Biochemist: A tryptophan in an acid-rich loop stands out at this site on our target, the cell wall assembly regulator SMI1 from Pseudonocardiaceae.

The target sequence is: MTAQVSASWDRIEEWCRDNGIQHVLRPPAAPAGIAAAEAEVGHRFPADLVESLRCHDGTSTRPMNFLVPTRWTLLPLARVVEDWRRRTAQLAERQAAEVDDMGDEDDEDWSDVEEGEEDAFWGWHPAWLPIALDDTGCSLVVELREGDRLGAVGQLDPQSNPRFDGVNTYPSVAALLAYTADALHGSGTATATAENDGVHWR

The starting nanobody is: EVQLVESGGGLVQPGGSLRLSCAASGGTDGYTRMGWFRQAPGKEREFVAAIYMVTGVAAYADSVKGRFTISADNSKNTAYLQMNSLKPEDTAVYYCAKKSLGSPVDWGQGTLVTVSS

Predicted complex (target, then binder):
């Protein structure tokens, strides 16, 4: 796994260098910064995510680039944690508001699941780490809980729970990086280009 | 079906304390609640306390506010109910419950709490 991560980053660096945009790849995250993020989030990060961050701390967000095919900006860890913090605080605020409605007279709310209205409570979970973002508000998240899904990359849309199967999902960060490297070097139907000092896709 | 493993009941004198625990199998989503309901002989089941597992936001029935404290340990998928200043009217079977988004409530088998001299 570790060799796969660094090999994928080498291929990504090669493409960026050959196209004159290697500057979009940020320098490595410091080990202390990674440890601080783990402590704040309350979960150890999967080994391949840590190795990826020690190669590059995501990508530049100015100018915008879409390193992960075909619309995803791989975020710096500081931005990942900032987004995680905001979403986690918002969840607690929503649930605090709901407690005001949970008096003795409302204890049947436990069994009361309304179609449509329960859909408005799509889950954020603090064990999801939002490593990538698109321009419509969708995220790619890494699952941090022990279990079959640990380290998997799912897609979180604004109005649903994350999806860990189908397009834009990966069994691991290492797999996401390998897919990215392959796509940059011509695998698949989209063609990567260097535009506005960033990675774009056609 | 989620399994709920309950413990901590028993016999205690008025003014005493007990701590109930409820460990859940199965996953926790961001809206997962765990808590307790209780049922005394001849009465309907009533809400006692609940907690949103990932945020720690808690709700209590008026009859237990200030005496009972619910807490969560997400690493163990376990909720705890600390019951202080117990009164004879707290005597009941206490049922742990777990509710996740889009799922029916899962119920434990119940734990007897008796508050008597």
């Amino acid at each position: 796994m570790t060799a796969q991560v660094s090999a994928s980053w080498d291929r990504i660096e090669e493409w960026c260098r050959d196209n004159g945009i290697q500057h979009v790849l940020r320098p490595p995250a410091a080990p202390a910064g990674i440890a601080a993020a783990e402590a704040e989030v309350g979960h150890r990060f999967p080994a391949d995510l840590v190795e990826s961050l020690r190669c590059h701390d995501g990508t530049s967000t100015r100018p915008m680039n879409f390193l992960v095919p075909t619309r995803w900006t791989l975020l710096p860890l500081a931005r990942v944690v900032e987004d995680w913090r905001r979403r986690t605080a918002q969840l607690a605020e929503r649930q605090a508001a709901e407690v005001d409605d949970m008096g003795d007279e409302d204890d049947e709310d436990w069994s009361d699941v309304e179609e449509g209205e329960e859909d408005a409570f799509w889950g954020w979970h603090p064990a999801w780490l939002p490593i990538a973002l698109d321009d419509t508000g969708c995220s790619l998240v890494v699952e941090l809980r022990e279990g079959d899904r640990l380290g998997a990359v799912g897609q979180l849309d604004p109005q649903s729970n994350p999806r860990f199967d189908g397009v834009n999902t990966y069994p691991s960060v290492a797999a996401l990086l390998a897919y990215t490297a392959d796509a940059l070097h011509g695998s698949g139907t989209a063609t990567a280009t260097a535009e506005n000092d960033g990675v774009h896709w056609r | 079906e989620v399994q709920l493993v309950e413990s901590g009941g028993g016999l205690v004198q008025p003014g005493g304390s007990l701590r109930l625990s409820c460990a859940a199998s199965g996953g926790t989503d961001g809206y997962t609640r765990m808590g307790w309901f209780r049922q005394a002989p001849g009465k309907e089941r009533e809400f006692v306390a609940a907690i949103y597992m990932v945020t720690g936001v808690a709700a209590y029935a008026d009859s237990v506010k200030g005496r009972f404290t619910i807490s969560a340990d997400n690493s163990k998928n376990t909720a705890y109910l600390q019951m202080n200043s117990l009164k004879p009217e707290d005597t009941a079977v206490y049922y742990c419950a777990k509710k996740s988004l889009g799922s029916p409530v899962d119920w434990g088998q119940g734990t007897l709490v008796t508050v008597s001299s």

Structural biologist: That is the target's Trp110, numbering each chain sequentially rather than by an antibody scheme. All structures and effects on binding here are computed predictions, not measurements. Each candidate mutates the best binder so far, the reference, and is compared with it.

Biochemist: The binder's Gly30 backbone hydrogen-bonds to target Gln95, Val57 touches target Gln95, Ala96 and Val99, and Lys99 lies against target Trp110. Would dropping G30Q+V57L+K99G mean missing a better binder?

Structural biologist: No, drop it; predicted binding declines. Gln30 reaches target Trp124, His125, Trp128 and Asn161, but Leu57 loses target Val99, Gly99 hardly meets Trp110, and binder Thr28 loses its backbone hydrogen bonds. The losses may outweigh the gains, though no single mutation can be blamed.

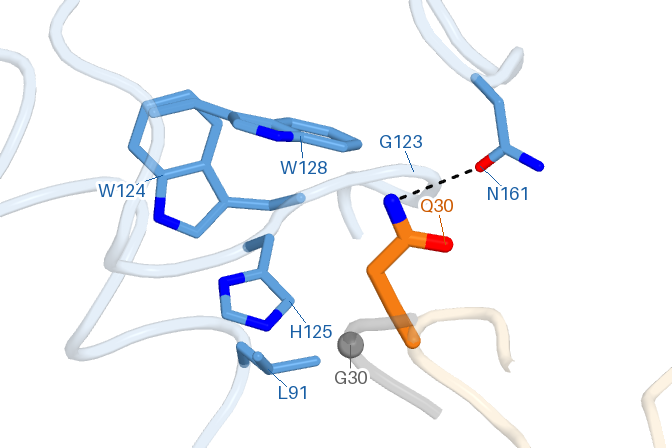
G30Q, with the old residue gray and the new orange, near target Trp124, His125, Trp128 and Asn161 in blue. Dashes in these pictures mark polar contacts in a single prediction; some don't hold up in repeat predictions, and the text doesn't count them.

Biochemist: In CDR3, Leu101 rests against target Glu118. Evaluate L101F: better, worse or equivalent?

Structural biologist: Equivalent, as modelled, so leucine stays. The phenylalanine contacts target Phe121 instead, apparently an even trade.

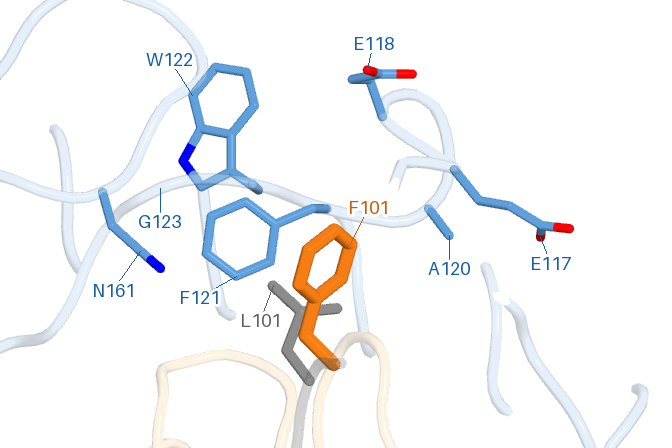
L101F with target Glu118, Phe121 and Trp122.

Biochemist: Tyr52 in CDR2 touches target Gln95 and Met102 and hydrogen-bonds to Glu98. Does Y52D make a better or a worse binder?

Structural biologist: A far worse one, by prediction. No reliable binding arrangement emerges. Aspartate removes the ring and probably brings a negative charge near target Glu98.

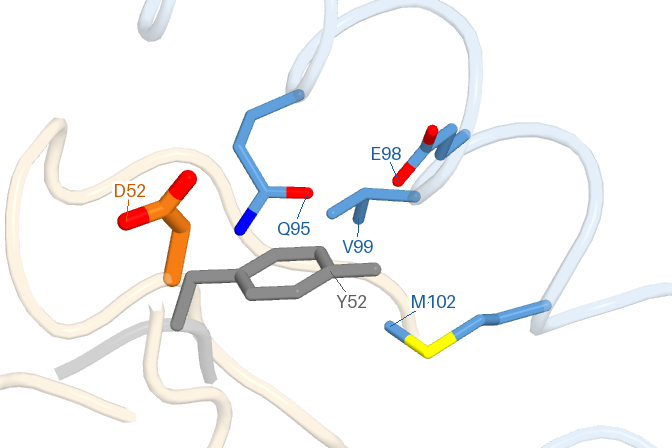
Y52D with target Gln95, Glu98 and Met102.

Biochemist: Binder Thr55 sits against Leu91 and Ala92 on the target's helix and hydrogen-bonds to Gln95. Would I miss anything by dropping T55V?

Structural biologist: No, binding is expected to decline. Valine keeps the nonpolar contacts but loses the bond to Gln95. The two side chains are similar in size, so the hydroxyl likely makes the difference.

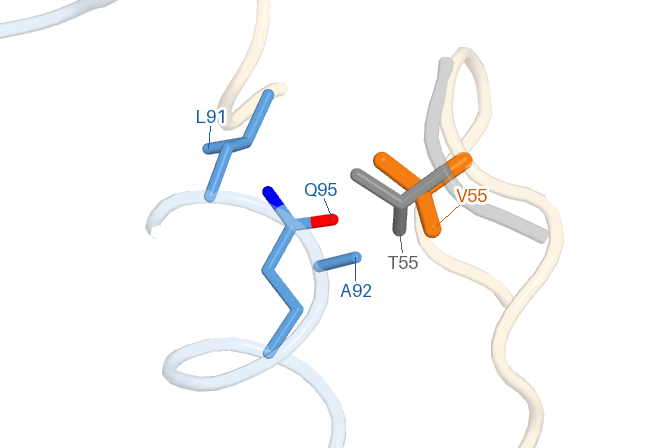
T55V with target Leu91, Ala92 and Gln95.

Biochemist: Tyr31 in CDR1 contacts target Leu91, Gln95 and Phe121 and hydrogen-bonds to Glu98. How do you rate Y31K?

Structural biologist: Equivalent in predicted binding, so the reference stands. Lysine only grazes target Gln95 and Asp119. New contacts elsewhere may compensate, including a salt bridge from binder Arg33 to target Glu105.

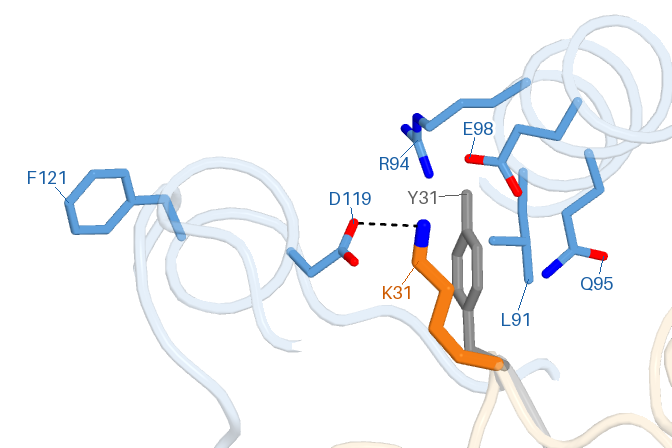
Y31K with target Leu91, Gln95, Glu98, Asp119 and Phe121.

Biochemist: Binder Gly30 holds target Gln95 through its backbone. Could you assess whether G30D alone helps or hurts?

Structural biologist: It hurts predicted binding badly. The nanobody has no convincing placement. Glycine may be needed for a tight space or an unusual backbone turn, and negative charge could add repulsion from this acidic target.

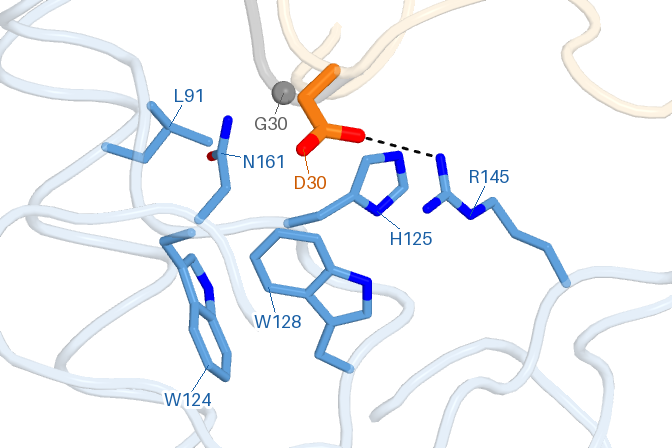
G30D with target Leu91, Trp124, His125 and Trp128.

Biochemist: Y31W replaces the binder tyrosine that meets target Leu91, Gln95, Glu98 and Phe121. If I drop it, do I miss a better binder?

Structural biologist: Yes, keep it; it is predicted to bind better and becomes the reference. Trp31 lies against target Leu91, Arg94 and Gln95. Its broader ring probably covers the helix better, even though both it and binder Tyr52 now lack hydrogen bonds to Glu98.

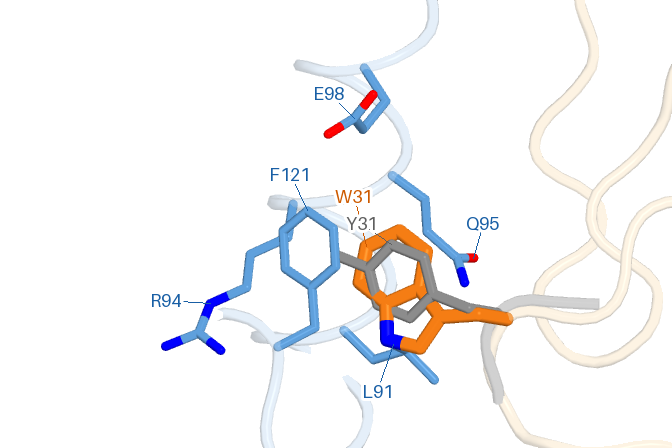
Y31W with target Leu91, Arg94 and Gln95.

Biochemist: In this reference, Gly30 bonds to target Gln95, Arg33 touches target Trp110, and Val105 has no stable partner. Evaluate G30R+R33W+V105T.

Structural biologist: A far worse binder, as computed. With no dependable complex, contacts cannot explain why. Replacing Gly30 is a suspect, given G30D, but the other mutations may contribute.

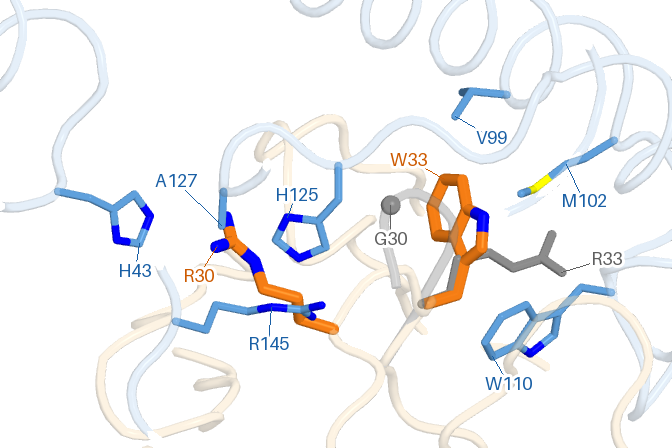
G30R+R33W laid onto the earlier design's pose, with target Met102, Trp110, His125 and Arg145.

Biochemist: Binder Ala50 touches target Trp110, binder Val57 now meets only Gln95, and binder Gly102 makes no lasting contact. Does A50M+V57I+G102K give a better or a worse binder?

Structural biologist: A far better one in the prediction, and the new reference. Met50 spans target Met102 and Trp110, Ile57 covers target Ala92, Gln95, Ala96 and Val99, and Lys102 forms a salt bridge with target Asp119. In CDR1, Asp29 gains a hydrogen bond to target Asn161, and Gly30 one to the target's Trp124 backbone. Fuller nonpolar packing and complementary charge plausibly both help, but their shares cannot be separated.

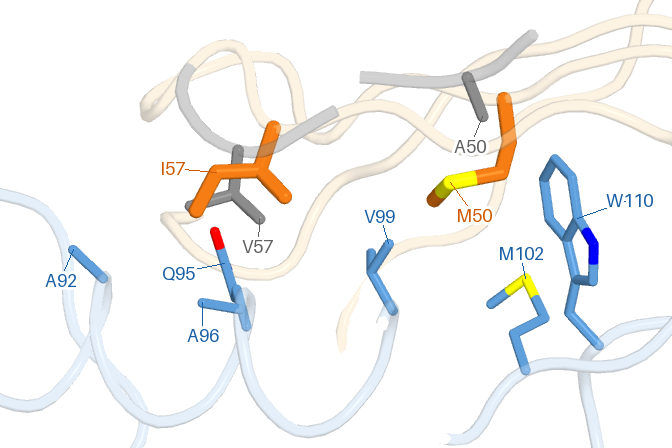
A50M+V57I with target Ala92, Ala96, Val99, Met102 and Trp110.

Biochemist: So binder Gly30 bonds to Gln95 and Trp124, and Met50 contacts target Met102 and Trp110, while binder Ser103 has no regular partner. Would omitting G30Y+M50A+S103E cost me an improvement?

Structural biologist: No, omit it; predicted binding falls steeply. The model cannot settle on a bound position. Bulk at position 30 and lost packing at 50 could both matter.

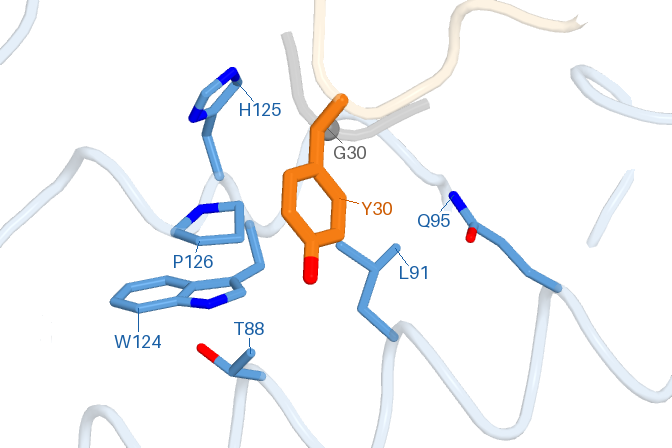
G30Y with target Leu91, Gln95, Trp124 and Pro126.

Biochemist: Binder Trp31 now touches target Leu91, Arg94, Gln95 and Phe121 and bonds to the Trp122 backbone. Evaluate G30Y+W31Y+S103E, which changes it along with the same glycine and serine.

Structural biologist: Far worse, by prediction. The binder shifts, and Tyr30 meets target Leu91 and Pro126 but loses the Trp124 bond. Tyr31 bonds to that backbone instead, giving up Arg94 and Trp122, while Glu103 finds no partner. Binder Thr28 and Asp29 let go of target Arg145 and Asn161, suggesting that CDR1 is unseated.

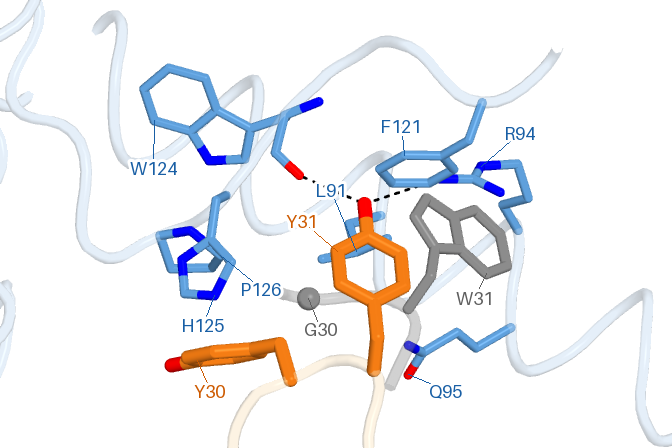
G30Y+W31Y with target Leu91, Phe121, Trp124, His125 and Pro126.

Biochemist: Take that tryptophan alone, with its ring against the target's helix and Phe121. Is W31N better or worse?

Structural biologist: Worse, as modelled. Asparagine keeps the Trp122 backbone bond and hydrogen-bonds to Gln95, but the ring's packing disappears, and binder Asp29 loses Asn161. Hydrogen bonding alone seems unable to match tryptophan here.

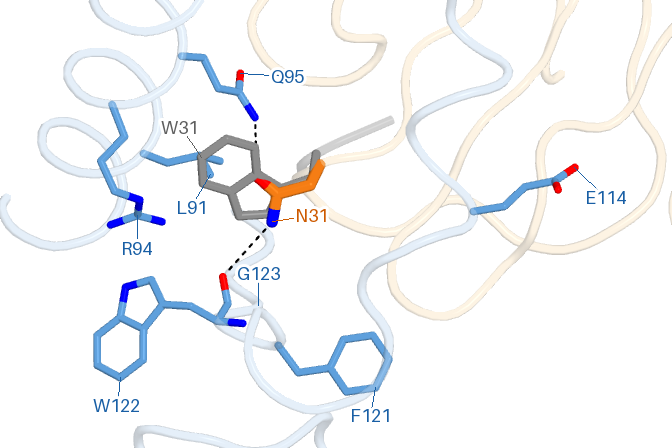
W31N with target Leu91, Arg94, Gln95 and Trp122.

Biochemist: Binder Ala97 touches Trp110, and binder Ser100 has no consistent contact. I'm tempted to drop A97S+S100T. Would I miss a better binder?

Structural biologist: No, expected binding is about the same, so the reference stays. Neither new residue holds a target contact, but binder Phe47 picks up Trp110, perhaps offsetting the loss.

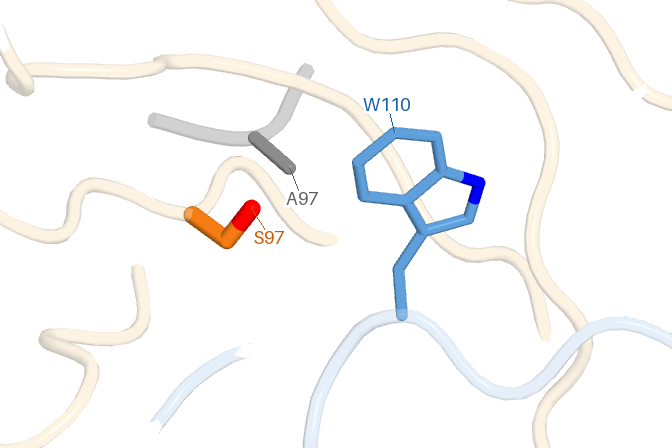
A97S with target Trp110.

Biochemist: Binder Met50 lies against target Met102 and Trp110, while Ala58 just brushes target Val99. Evaluate M50F+A58D.

Structural biologist: A better binder, as predicted, and both mutations enter the reference. Phe50 keeps the same partners, and Asp58 still only skims Val99. A rigid aromatic ring may fit against Trp110 better than methionine, but the contacts do not explain the gain, and neither mutation is tried alone.

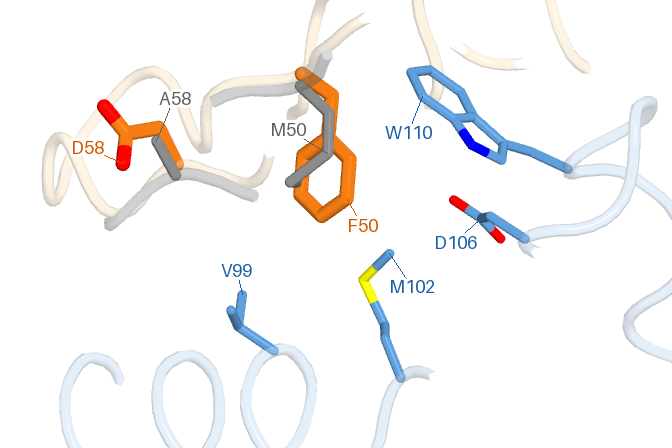
M50F+A58D with target Val99, Met102, Asp106 and Trp110.

Biochemist: Binder Arg33 contacts Trp110, Asp58 skims target Val99, and Leu101 touches target Glu118 and Phe121. Could you assess R33I+D58F+L101M?

Structural biologist: It is predicted to be a worse binder. Ile33 keeps Trp110 and adds target Val113, Phe58 remains peripheral, and Met101 moves to target Trp122, Gly123, Gln159 and Ser160. Binder Lys102 loses its hold on Glu118. That loss, or removing a positive charge beside the acidic loop, could be responsible.

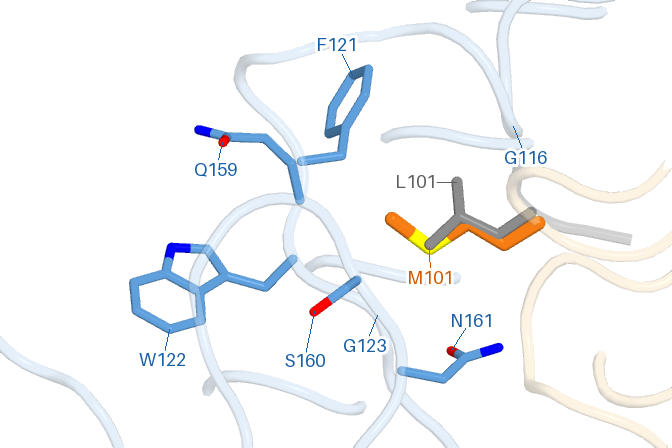
L101M with target Phe121, Trp122, Gly123, Gln159 and Ser160.

Biochemist: Binder Gly30 retains its backbone bonds to Gln95 and Trp124, and binder Lys99 touches Trp110 and forms a salt bridge with target Glu118. Would dropping G30E+K99D forfeit anything?

Structural biologist: No, drop it; computed binding declines sharply. No trustworthy pose emerges. Asp99 would likely repel Glu118, and Glu30 may disturb CDR1, though their effects are not separated.

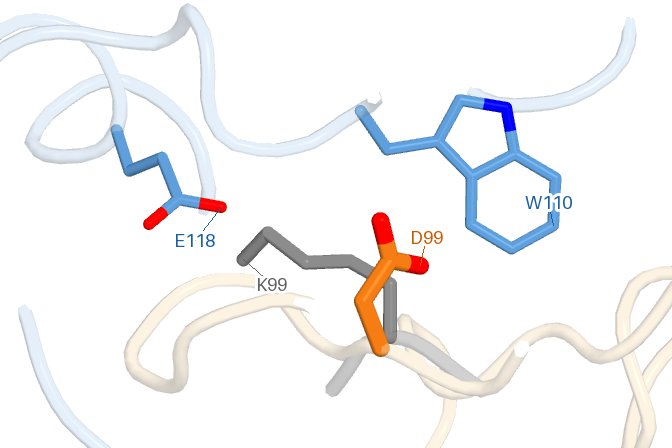
K99D laid onto the earlier design's pose, with target Trp110 and Glu118.

Biochemist: Which design comes out best overall?

Structural biologist: The one carrying Y31W+A50F+V57I+A58D+G102K. It is predicted to bind far better than the start, with a confidently modelled interface.

Its sequence is: EVQLVESGGGLVQPGGSLRLSCAASGGTDGWTRMGWFRQAPGKEREFVAFIYMVTGIDAYADSVKGRFTISADNSKNTAYLQMNSLKPEDTAVYYCAKKSLKSPVDWGQGTLVTVSS

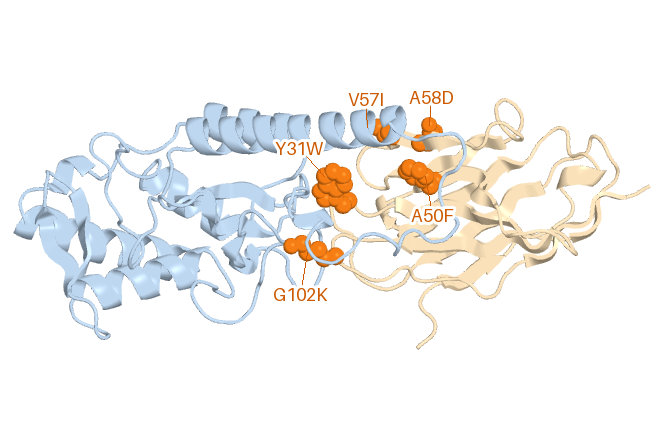
The final complex, with the target pale blue, the binder pale orange and side chains that differ from the start as orange spheres.

Biochemist: What does this target want from a binder?

Structural biologist: The predictions favor broad packing on the target's helix from Leu91 to Val99, with tryptophan at binder position 31, isoleucine at 57, and threonine at 55 to bond with Gln95. Around target Met102 and Trp110, they favor a large nonpolar residue at 50, with phenylalanine in the best design. Binder lysines at 99 and 102 complement target Glu118 and Asp119. Support for positions 50, 57, 99 and 102, and for Asp58, comes only from combined mutations.

They also favor keeping the binder's Tyr52 and Gly30, since every candidate replacing that glycine fares worse. Avoid aspartate at 30 or 52, removing the hydroxyl at 55, shrinking Trp31 to asparagine, and probably reversing the charge at 99.